The chemical problem at this site is how to cover a long, greasy stretch of helical surface that has charged side chains mixed into it. A binder has to bury aromatic rings and leucines while leaving the nearby arginines, lysines and carboxylates with either water or a partner. The target is an ArsR/SmtB family transcription factor from Alphaproteobacteria, possibly just one domain of it.

Target sequence: MPNQDAHVAKMFHAMGDATRLGVVERLARGPAPVGELFGAVSMTLPSFLQHLRLLEDCGIIQSEKVGRVRTCSLQPDGLSAAKSWIDVQRSAWASRLEALEDYVAEASRNDPGKDRHG

The starting design is an 85-residue, three-helix minibinder: SSSENIKKAKEYLKKFKEVSKKVFKALDKLIENLFNPKYYKEFQELFNEAKSLLSKVADYIKKINPDLSDEIKKVLKKWDKIFNQ

Backbone model:
Amino acid sequence: MPNQDAHVAKMFHAMGDATRLGVVERLARGPAPVGELFGAVSMTLPSFLQHLRLLEDCGIIQSEKVGRVRTCSLQPDGLSAAKSWIDVQRSAWASRLEALEDYVAEASRNDPGKDRHG
Amino acid sequence: SSSENIKKAKEYLKKFKEVSKKVFKALDKLIENLFNPKYYKEFQELFNEAKSLLSKVADYIKKINPDLSDEIKKVLKKWDKIFNQ
Repeated sequence: MPNQDAHVAKMFHAMGDATRLGVVERLARGPAPVGELFGAVSMTLPSFLQHLRLLEDCGIIQSEKVGRVRTCSLQPDGLSAAKSWIDVQRSAWASRLEALEDYVAEASRNDPGKDRHG
Repeated sequence: SSSENIKKAKEYLKKFKEVSKKVFKALDKLIENLFNPKYYKEFQELFNEAKSLLSKVADYIKKINPDLSDEIKKVLKKWDKIFNQ
């Protein structure tokens, strides 16, 4: 559970940048060579390659060299940990929300206007 | 007053409950659509709304139950680290 939190946090951090979101948006339409992806941005090549490395390290994209061309694509199973994490959070939150609702309803019924601290 | 604070906490909690359902649906869509910017923006807007609502719940119950308020704020901090790092 805590290890999945760190992995999910890395994924959301990687996706919290306009350049990286743009790369993912383009790759959603299909694979693309690194040169095409780089041509759409205004930065140095080393800076751009670091963006691609962040996406690759967290499992959102993958790359393969075919001949002289490196092509990026989305990694179809790269988000499975995030999907599992979401299911756990949804269930845990349903339980917590029910308990919080019960607390607030009980506090409301006990006539807080006559609270000895107010 | 304590009565007014509990009334406000109840009001914001009902709003949070409805928005939190939308947050999890938006998060499902975001992941299923590989972080497509349209769904990322939708998720962020809903997440920020949910954070604001739950923070207000914590603020209004702080005087009555500071331990519960602190627990809620710990959850907000954890979510913030995951989604806004």

All structures and binding changes here come from computer predictions, with nothing measured at the bench. Each variant is built on the running best and compared with it, and swaps always refer to binder residues.

Gln85Ser alters the binder's C-terminal residue, which only grazes target His13. The swap likely leaves complex formation unaffected. Serine brushes target Ala9 and His13, and such light contact probably counts for little with either side chain.

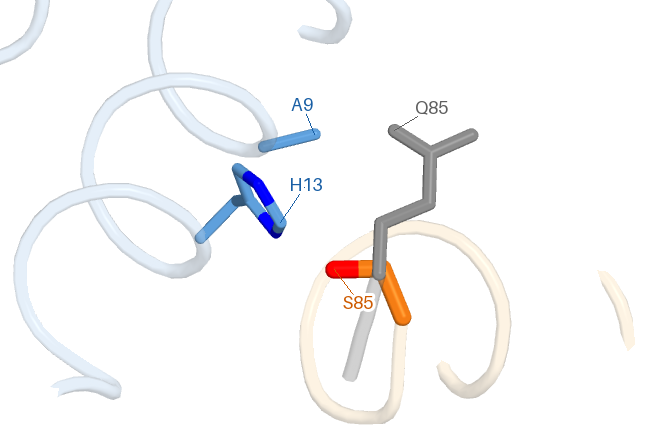
Gln85Ser near target Ala9 and His13, with the old side chain gray, the new one orange and target residues blue. Here and below, any dashes link polar atoms that lie close in one sampled model; the description keeps to bonds found in a majority of the models.

Ile31Asp replaces a helix 1 residue that rests against target Ile86. The predicted outcome for binding is a steep decline. Aspartate forms a salt bridge with target Lys83 but gives up Ile86. An ion pair apparently cannot repay the cost of putting a carboxylate on a hydrophobic patch.

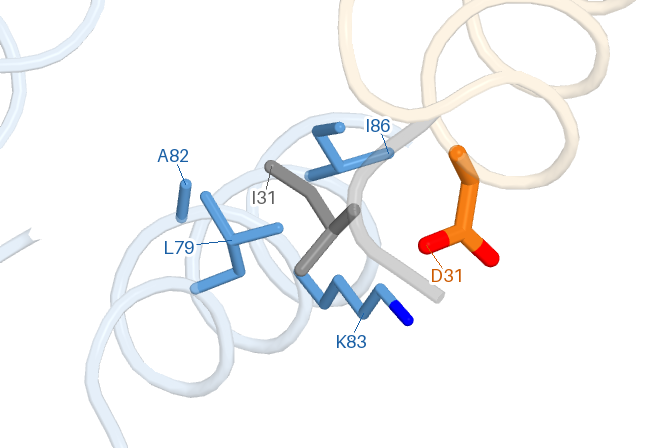
Ile31Asp with target Leu79, Ala82, Lys83 and Ile86.

Phe24Trp, Leu30Ile and Gln85Asn come together. In helix 1, Phe24 lies against target Gln89, Arg90 and Trp93, and Leu30 against target Phe12; Gln85 grazes target His13. The combination presumably puts the binder on par with the running best. Trp24 adds target Ile86, while Ile30 lets go of Phe12. The swaps could each be harmless, or could be cancelling out.

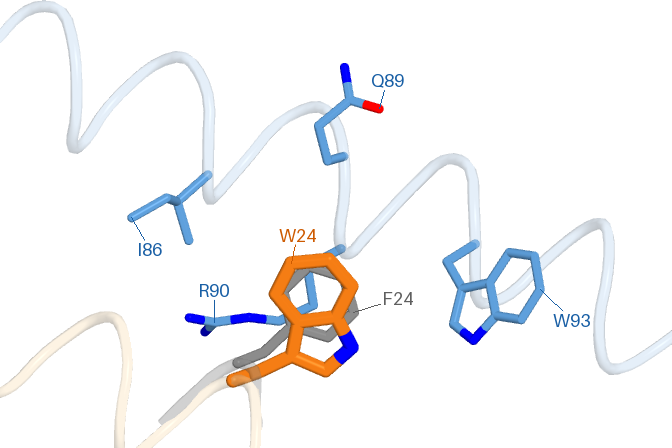
Phe24Trp with target Ile86, Gln89, Arg90 and Trp93.

Lys78Gly removes a helix 3 side chain that is salt-bridged to target Asp5. Predicted affinity holds steady. Glycine makes no lasting contact, so the bridge seems dispensable, as ion pairs exposed to water often are.

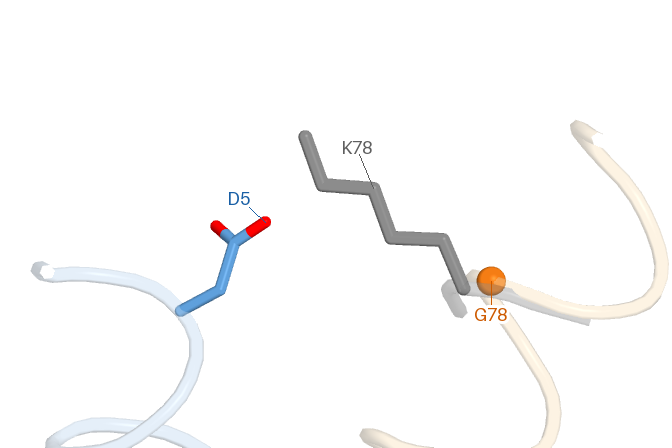
Lys78Gly with target Asp5.

Leu27Gln changes a helix 1 residue that touches target Phe12 and Ile86. Checked in silico, it looks like a downgrade. Glutamine keeps Ile86 and hydrogen-bonds to target Arg90, but loses Phe12. An amide is probably a poor substitute for hydrocarbon between two nonpolar side chains.

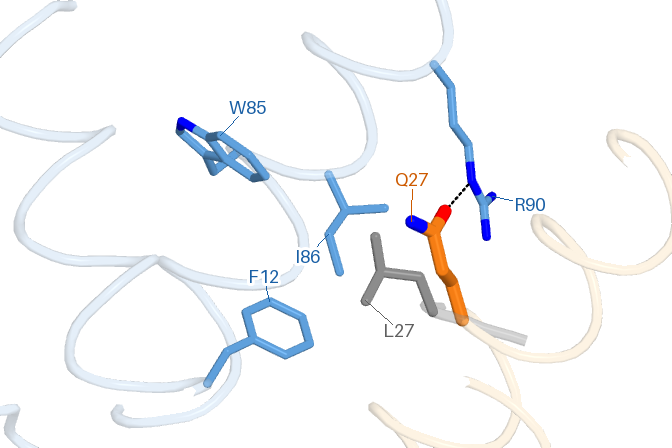
Leu27Gln with target Phe12, Trp85, Ile86 and Arg90.

Tyr40Arg is in helix 2, where the tyrosine leans on target Phe12. The computed result for target engagement is an improvement. Arginine hydrogen-bonds to the backbone of target Phe12 and Met15. Its long reach and donor-rich tip plausibly suit carbonyl oxygens left free near the end of a target helix. This variant becomes the running best.

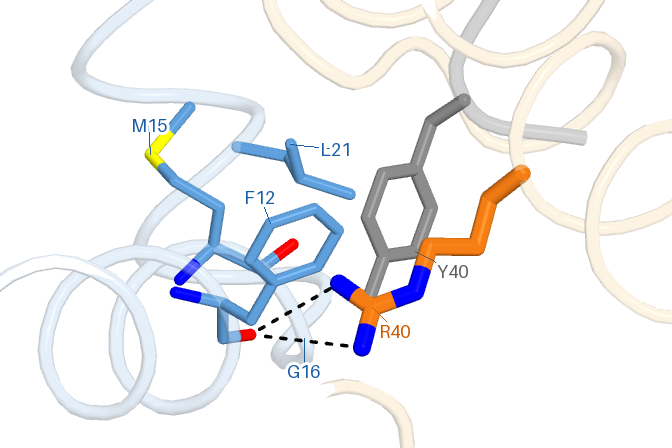
Tyr40Arg with target Phe12, Met15, Gly16 and Leu21.

Ser3Tyr, at the start of helix 1, replaces a serine hydrogen-bonded to target Asp111. It likely makes no difference to complex formation. Tyrosine has a backbone hydrogen bond to Asp111 and lies against target Lys114, but this tail of the target may be too mobile to reward extra contact.

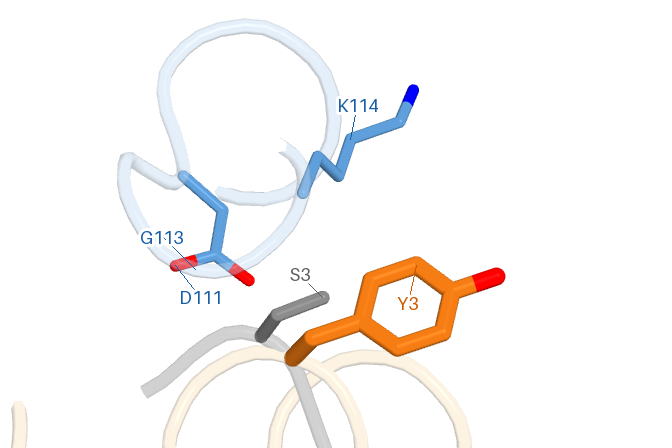
Ser3Tyr with target Asp111, Gly113 and Lys114.

Phe24Asn takes away the ring that meets target Gln89, Arg90 and Trp93. Binding is predicted to suffer badly. Asparagine holds only Arg90, with hydrogen bonds among its contacts there. These evidently cannot stand in for a broad nonpolar face beside Trp93.

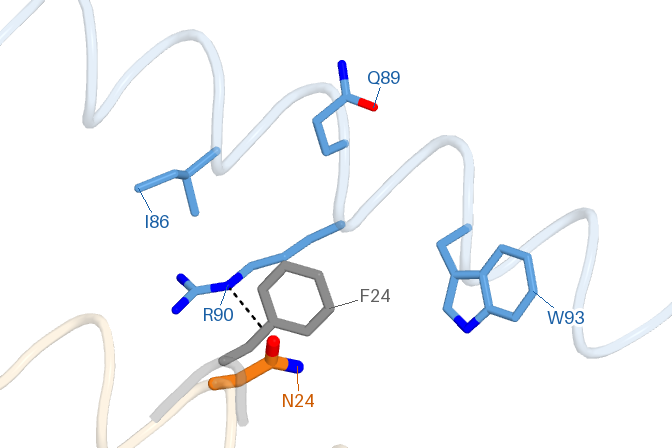
Phe24Asn with target Ile86, Gln89, Arg90 and Trp93.

Phe24Trp, Leu54Tyr and Ile72Thr are combined next. Phe24 has its usual partners, Leu54 in helix 2 skims target Leu100, and Ile72 in helix 3 sits firmly against that same leucine. As a binder, the variant is presumably inferior to the running best. Trp24 again adds target Ile86, Tyr54 still only skims Leu100, and Thr72 shifts to target Tyr103. Losing the isoleucine's hydrophobic cover is a reasonable suspect, though this variant cannot separate the swaps.

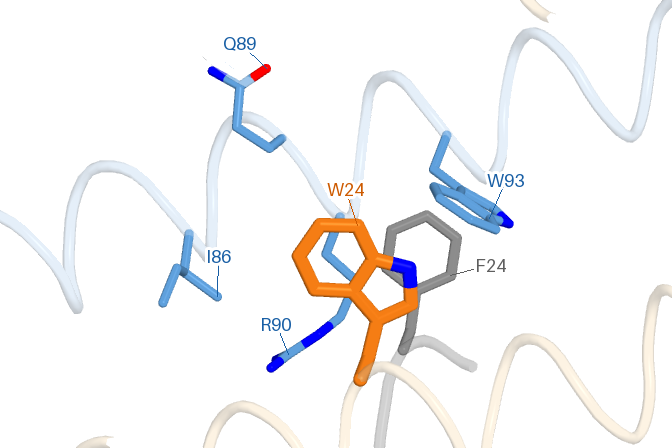
Phe24Trp, from the variant with Leu54Tyr and Ile72Thr, beside target Ile86, Gln89, Arg90 and Trp93.

Phe16Val shrinks a helix 1 residue that contacts target Trp93 and Leu97. Under this swap, predicted affinity goes up. Valine keeps only Leu97, and binder Ser20 gains a hydrogen bond to Trp93. The phenyl ring may have been crowding the tryptophan, which now has room to settle. The running best now carries Arg40 and Val16.

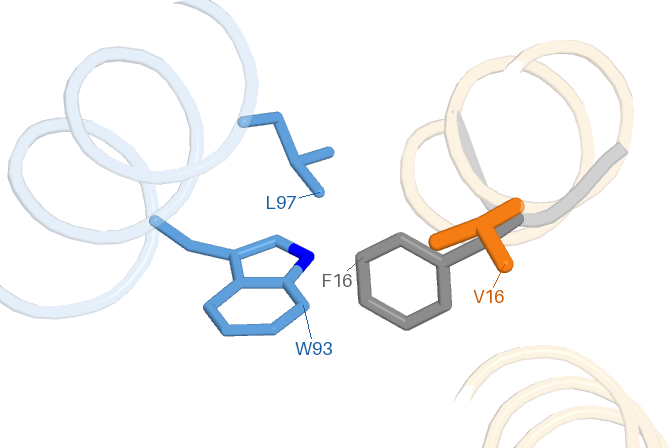
Phe16Val with target Trp93 and Leu97.

Ile31Val trims a side chain that by now touches target Leu79, Lys83 and Ile86. In silico, it looks like a wash. Valine keeps those partners and adds target Ala82. Taken with the aspartate result, this suggests that nonpolar character matters more here than exact size.

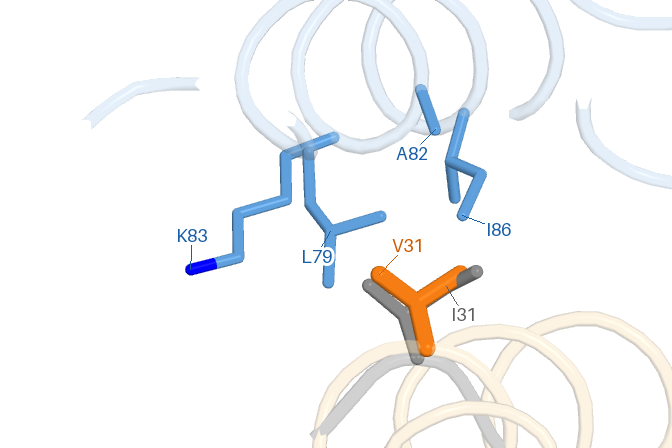
Ile31Val with target Leu79, Ala82, Lys83 and Ile86.

Ser2Ile sits at the binder's N-terminal tip, in glancing contact with target Asp111 and His117. The computed effect on engagement is no change. Isoleucine only brushes Asp111 and seems to find nothing hydrophobic to bury itself against.

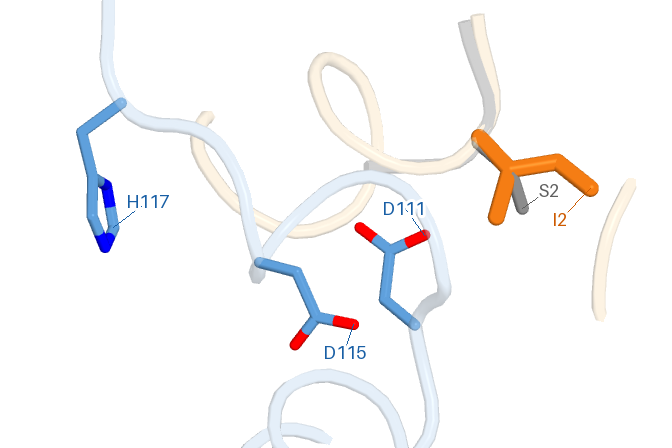
Ser2Ile with target Asp111, Asp115 and His117.

Asp80Glu lengthens a helix 3 residue that has no persistent contact with the target. Complex formation is likely unaffected. Glutamate keeps the same charge and makes no contact either.

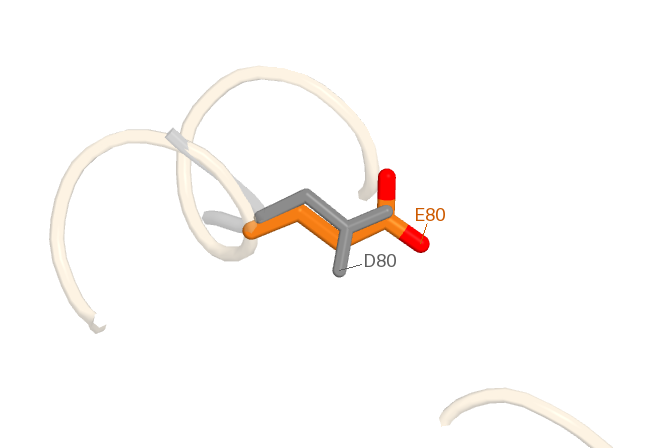
Asp80Glu, with no target residue close enough to be drawn.

Lys25Asp reverses a charge in helix 1, where the lysine just reaches target Arg90. The prediction for binding is no change. Aspartate does form a salt bridge with Arg90, but that arginine already pairs with binder Asp28 in the starting design, so another acid may add little. The swap is not kept at this point.

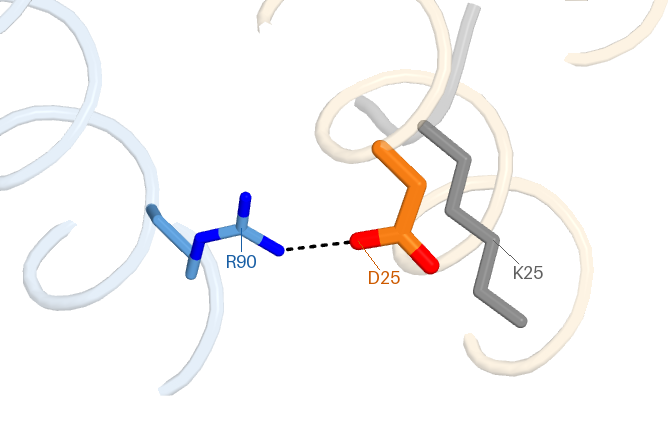
Lys25Asp with target Arg90.

Arg40Val replaces the side chain hydrogen-bonded to the backbone of target Phe12 and Met15. It presumably leaves the binder weaker than the running best. Valine is short, has no side-chain donors and loses touch with the target. Since tyrosine also trails arginine, those backbone bonds look like the useful feature.

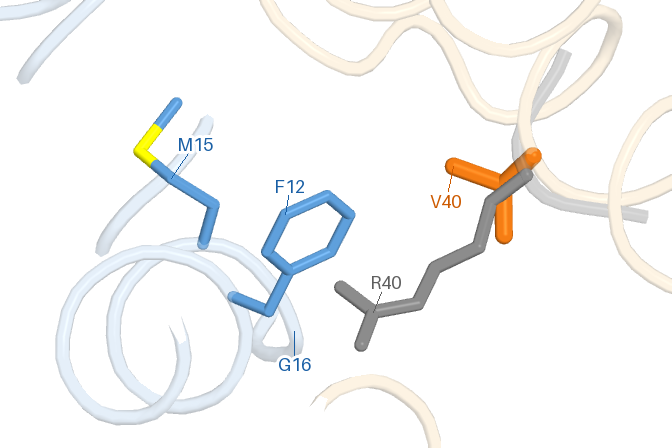
Arg40Val with target Phe12, Met15 and Gly16.

Leu54Trp enlarges a helix 2 residue that currently rests on target Trp93. Modelled affinity stays level. The new ring meets target Leu97 and Leu100 instead, apparently an even trade. Binder Ser20 loses its hydrogen bond to Trp93, which cautions against crediting that bond alone for the Phe16Val gain.

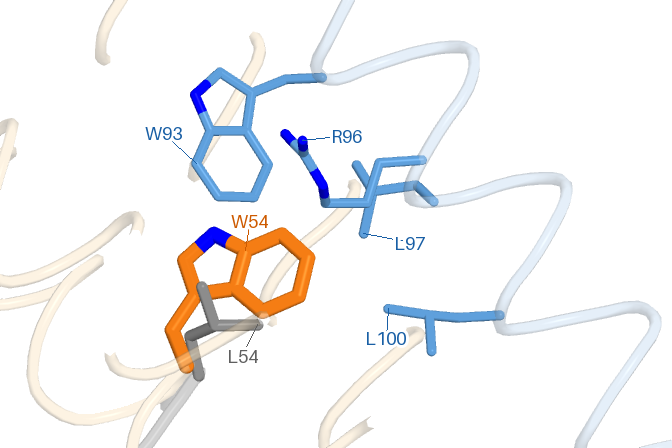
Leu54Trp with target Trp93, Arg96, Leu97 and Leu100.

Phe24Trp, Leu30Ala and Glu71Gln form another set. Phe24 contacts target Gln89, Arg90 and Trp93, Leu30 contacts target Phe12, and Glu71 in helix 3 stays clear of the target. Checked in silico, this looks like a major downgrade. Trp24 adds target Ile86, neither Ala30 nor Gln71 holds the target, and binder Arg40 loses its bond to target Met15. Alanine may leave a cavity near Phe12. The Ile30 variant lost the same contact at no net cost, however, so that contact alone is no explanation, and no swap is isolated.

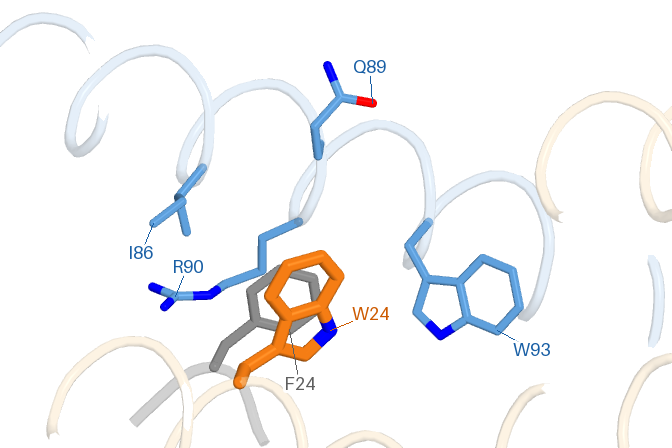
Phe24Trp, from the variant with Leu30Ala and Glu71Gln, beside target Ile86, Gln89, Arg90 and Trp93.

Leu68Met changes a helix 3 residue nestled against target Leu100 and Tyr103. The computed effect on engagement is neutral. Methionine keeps both partners, as fits a flexible hydrophobe of similar size.

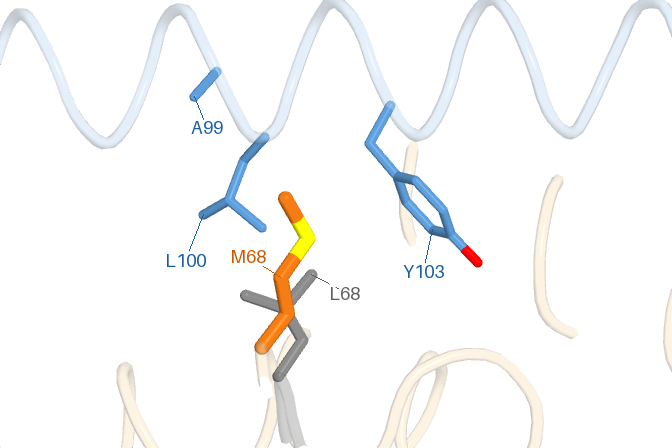
Leu68Met with target Ala99, Leu100 and Tyr103.

Ala9Ile, Lys25Asp and Trp79Tyr are made together. In helix 1, Ala9 grazes target Val104 and Lys25 grazes target Arg90, while Trp79 in helix 3 lies against target Trp93. The set likely favors complex formation. Ile9 makes full contact with Val104, and Asp25 bridges to Arg90. Tyr79 touches target Trp85, Gln89 and Trp93 and hydrogen-bonds to Gln89. Lys25Asp was neutral alone, so the better fit at position 9, position 79 or both is the likelier source, although the credit cannot be assigned. All three swaps are carried forward.

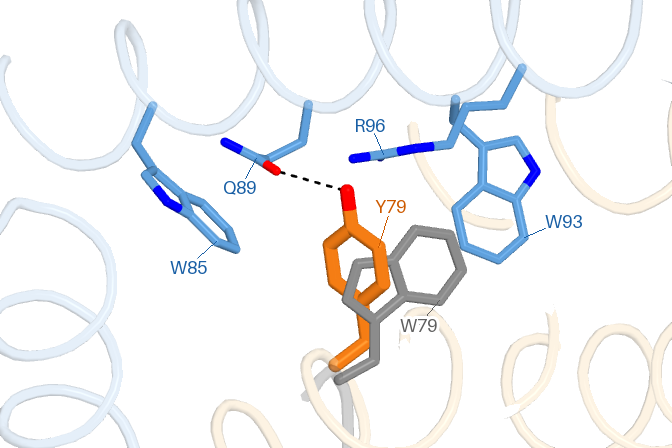
Trp79Tyr with target Trp85, Gln89, Trp93 and Arg96.

That variant is the overall best, and it is predicted to bind far better than the start, with a confidently modelled interface. It carries Ala9Ile, Phe16Val, Lys25Asp, Tyr40Arg and Trp79Tyr.

Final sequence: SSSENIKKIKEYLKKVKEVSKKVFDALDKLIENLFNPKYRKEFQELFNEAKSLLSKVADYIKKINPDLSDEIKKVLKKYDKIFNQ

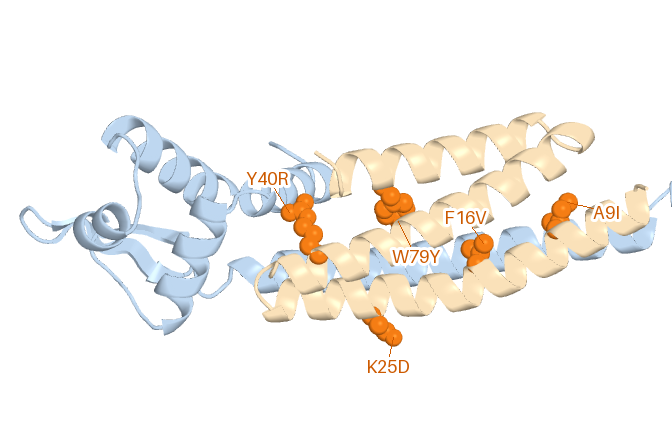
The whole final complex, with the target pale blue, the binder pale orange and side chains that differ from the start as orange spheres.

For this target, the predictions favor a hydrophobic core of well-matched side chains. Binder position 24 wants an aromatic ring against target Gln89, Arg90 and Trp93, with phenylalanine the safe choice, since no tryptophan variant comes out ahead. Position 27 suits leucine between target Phe12 and Ile86, and position 31 takes isoleucine or valine beside target Leu79 and Ile86. Position 16 does better with valine than phenylalanine, while position 68 accepts leucine or methionine. The clearest polar preference is arginine at position 40, reaching the backbone of target Phe12 and Met15.

On evidence from combined swaps only, the predictions also favor Ile9 against target Val104, Tyr79 beside target Gln89, and keeping sizeable hydrophobes at binder positions 30 and 72. Swaps at the chain ends and the salt bridges from positions 25 and 78 make little computed difference alone. The main things to avoid are shortening Arg40 and putting polar side chains at positions 24, 27 or 31, where predicted binding falls even when the newcomer finds a hydrogen bond or salt bridge.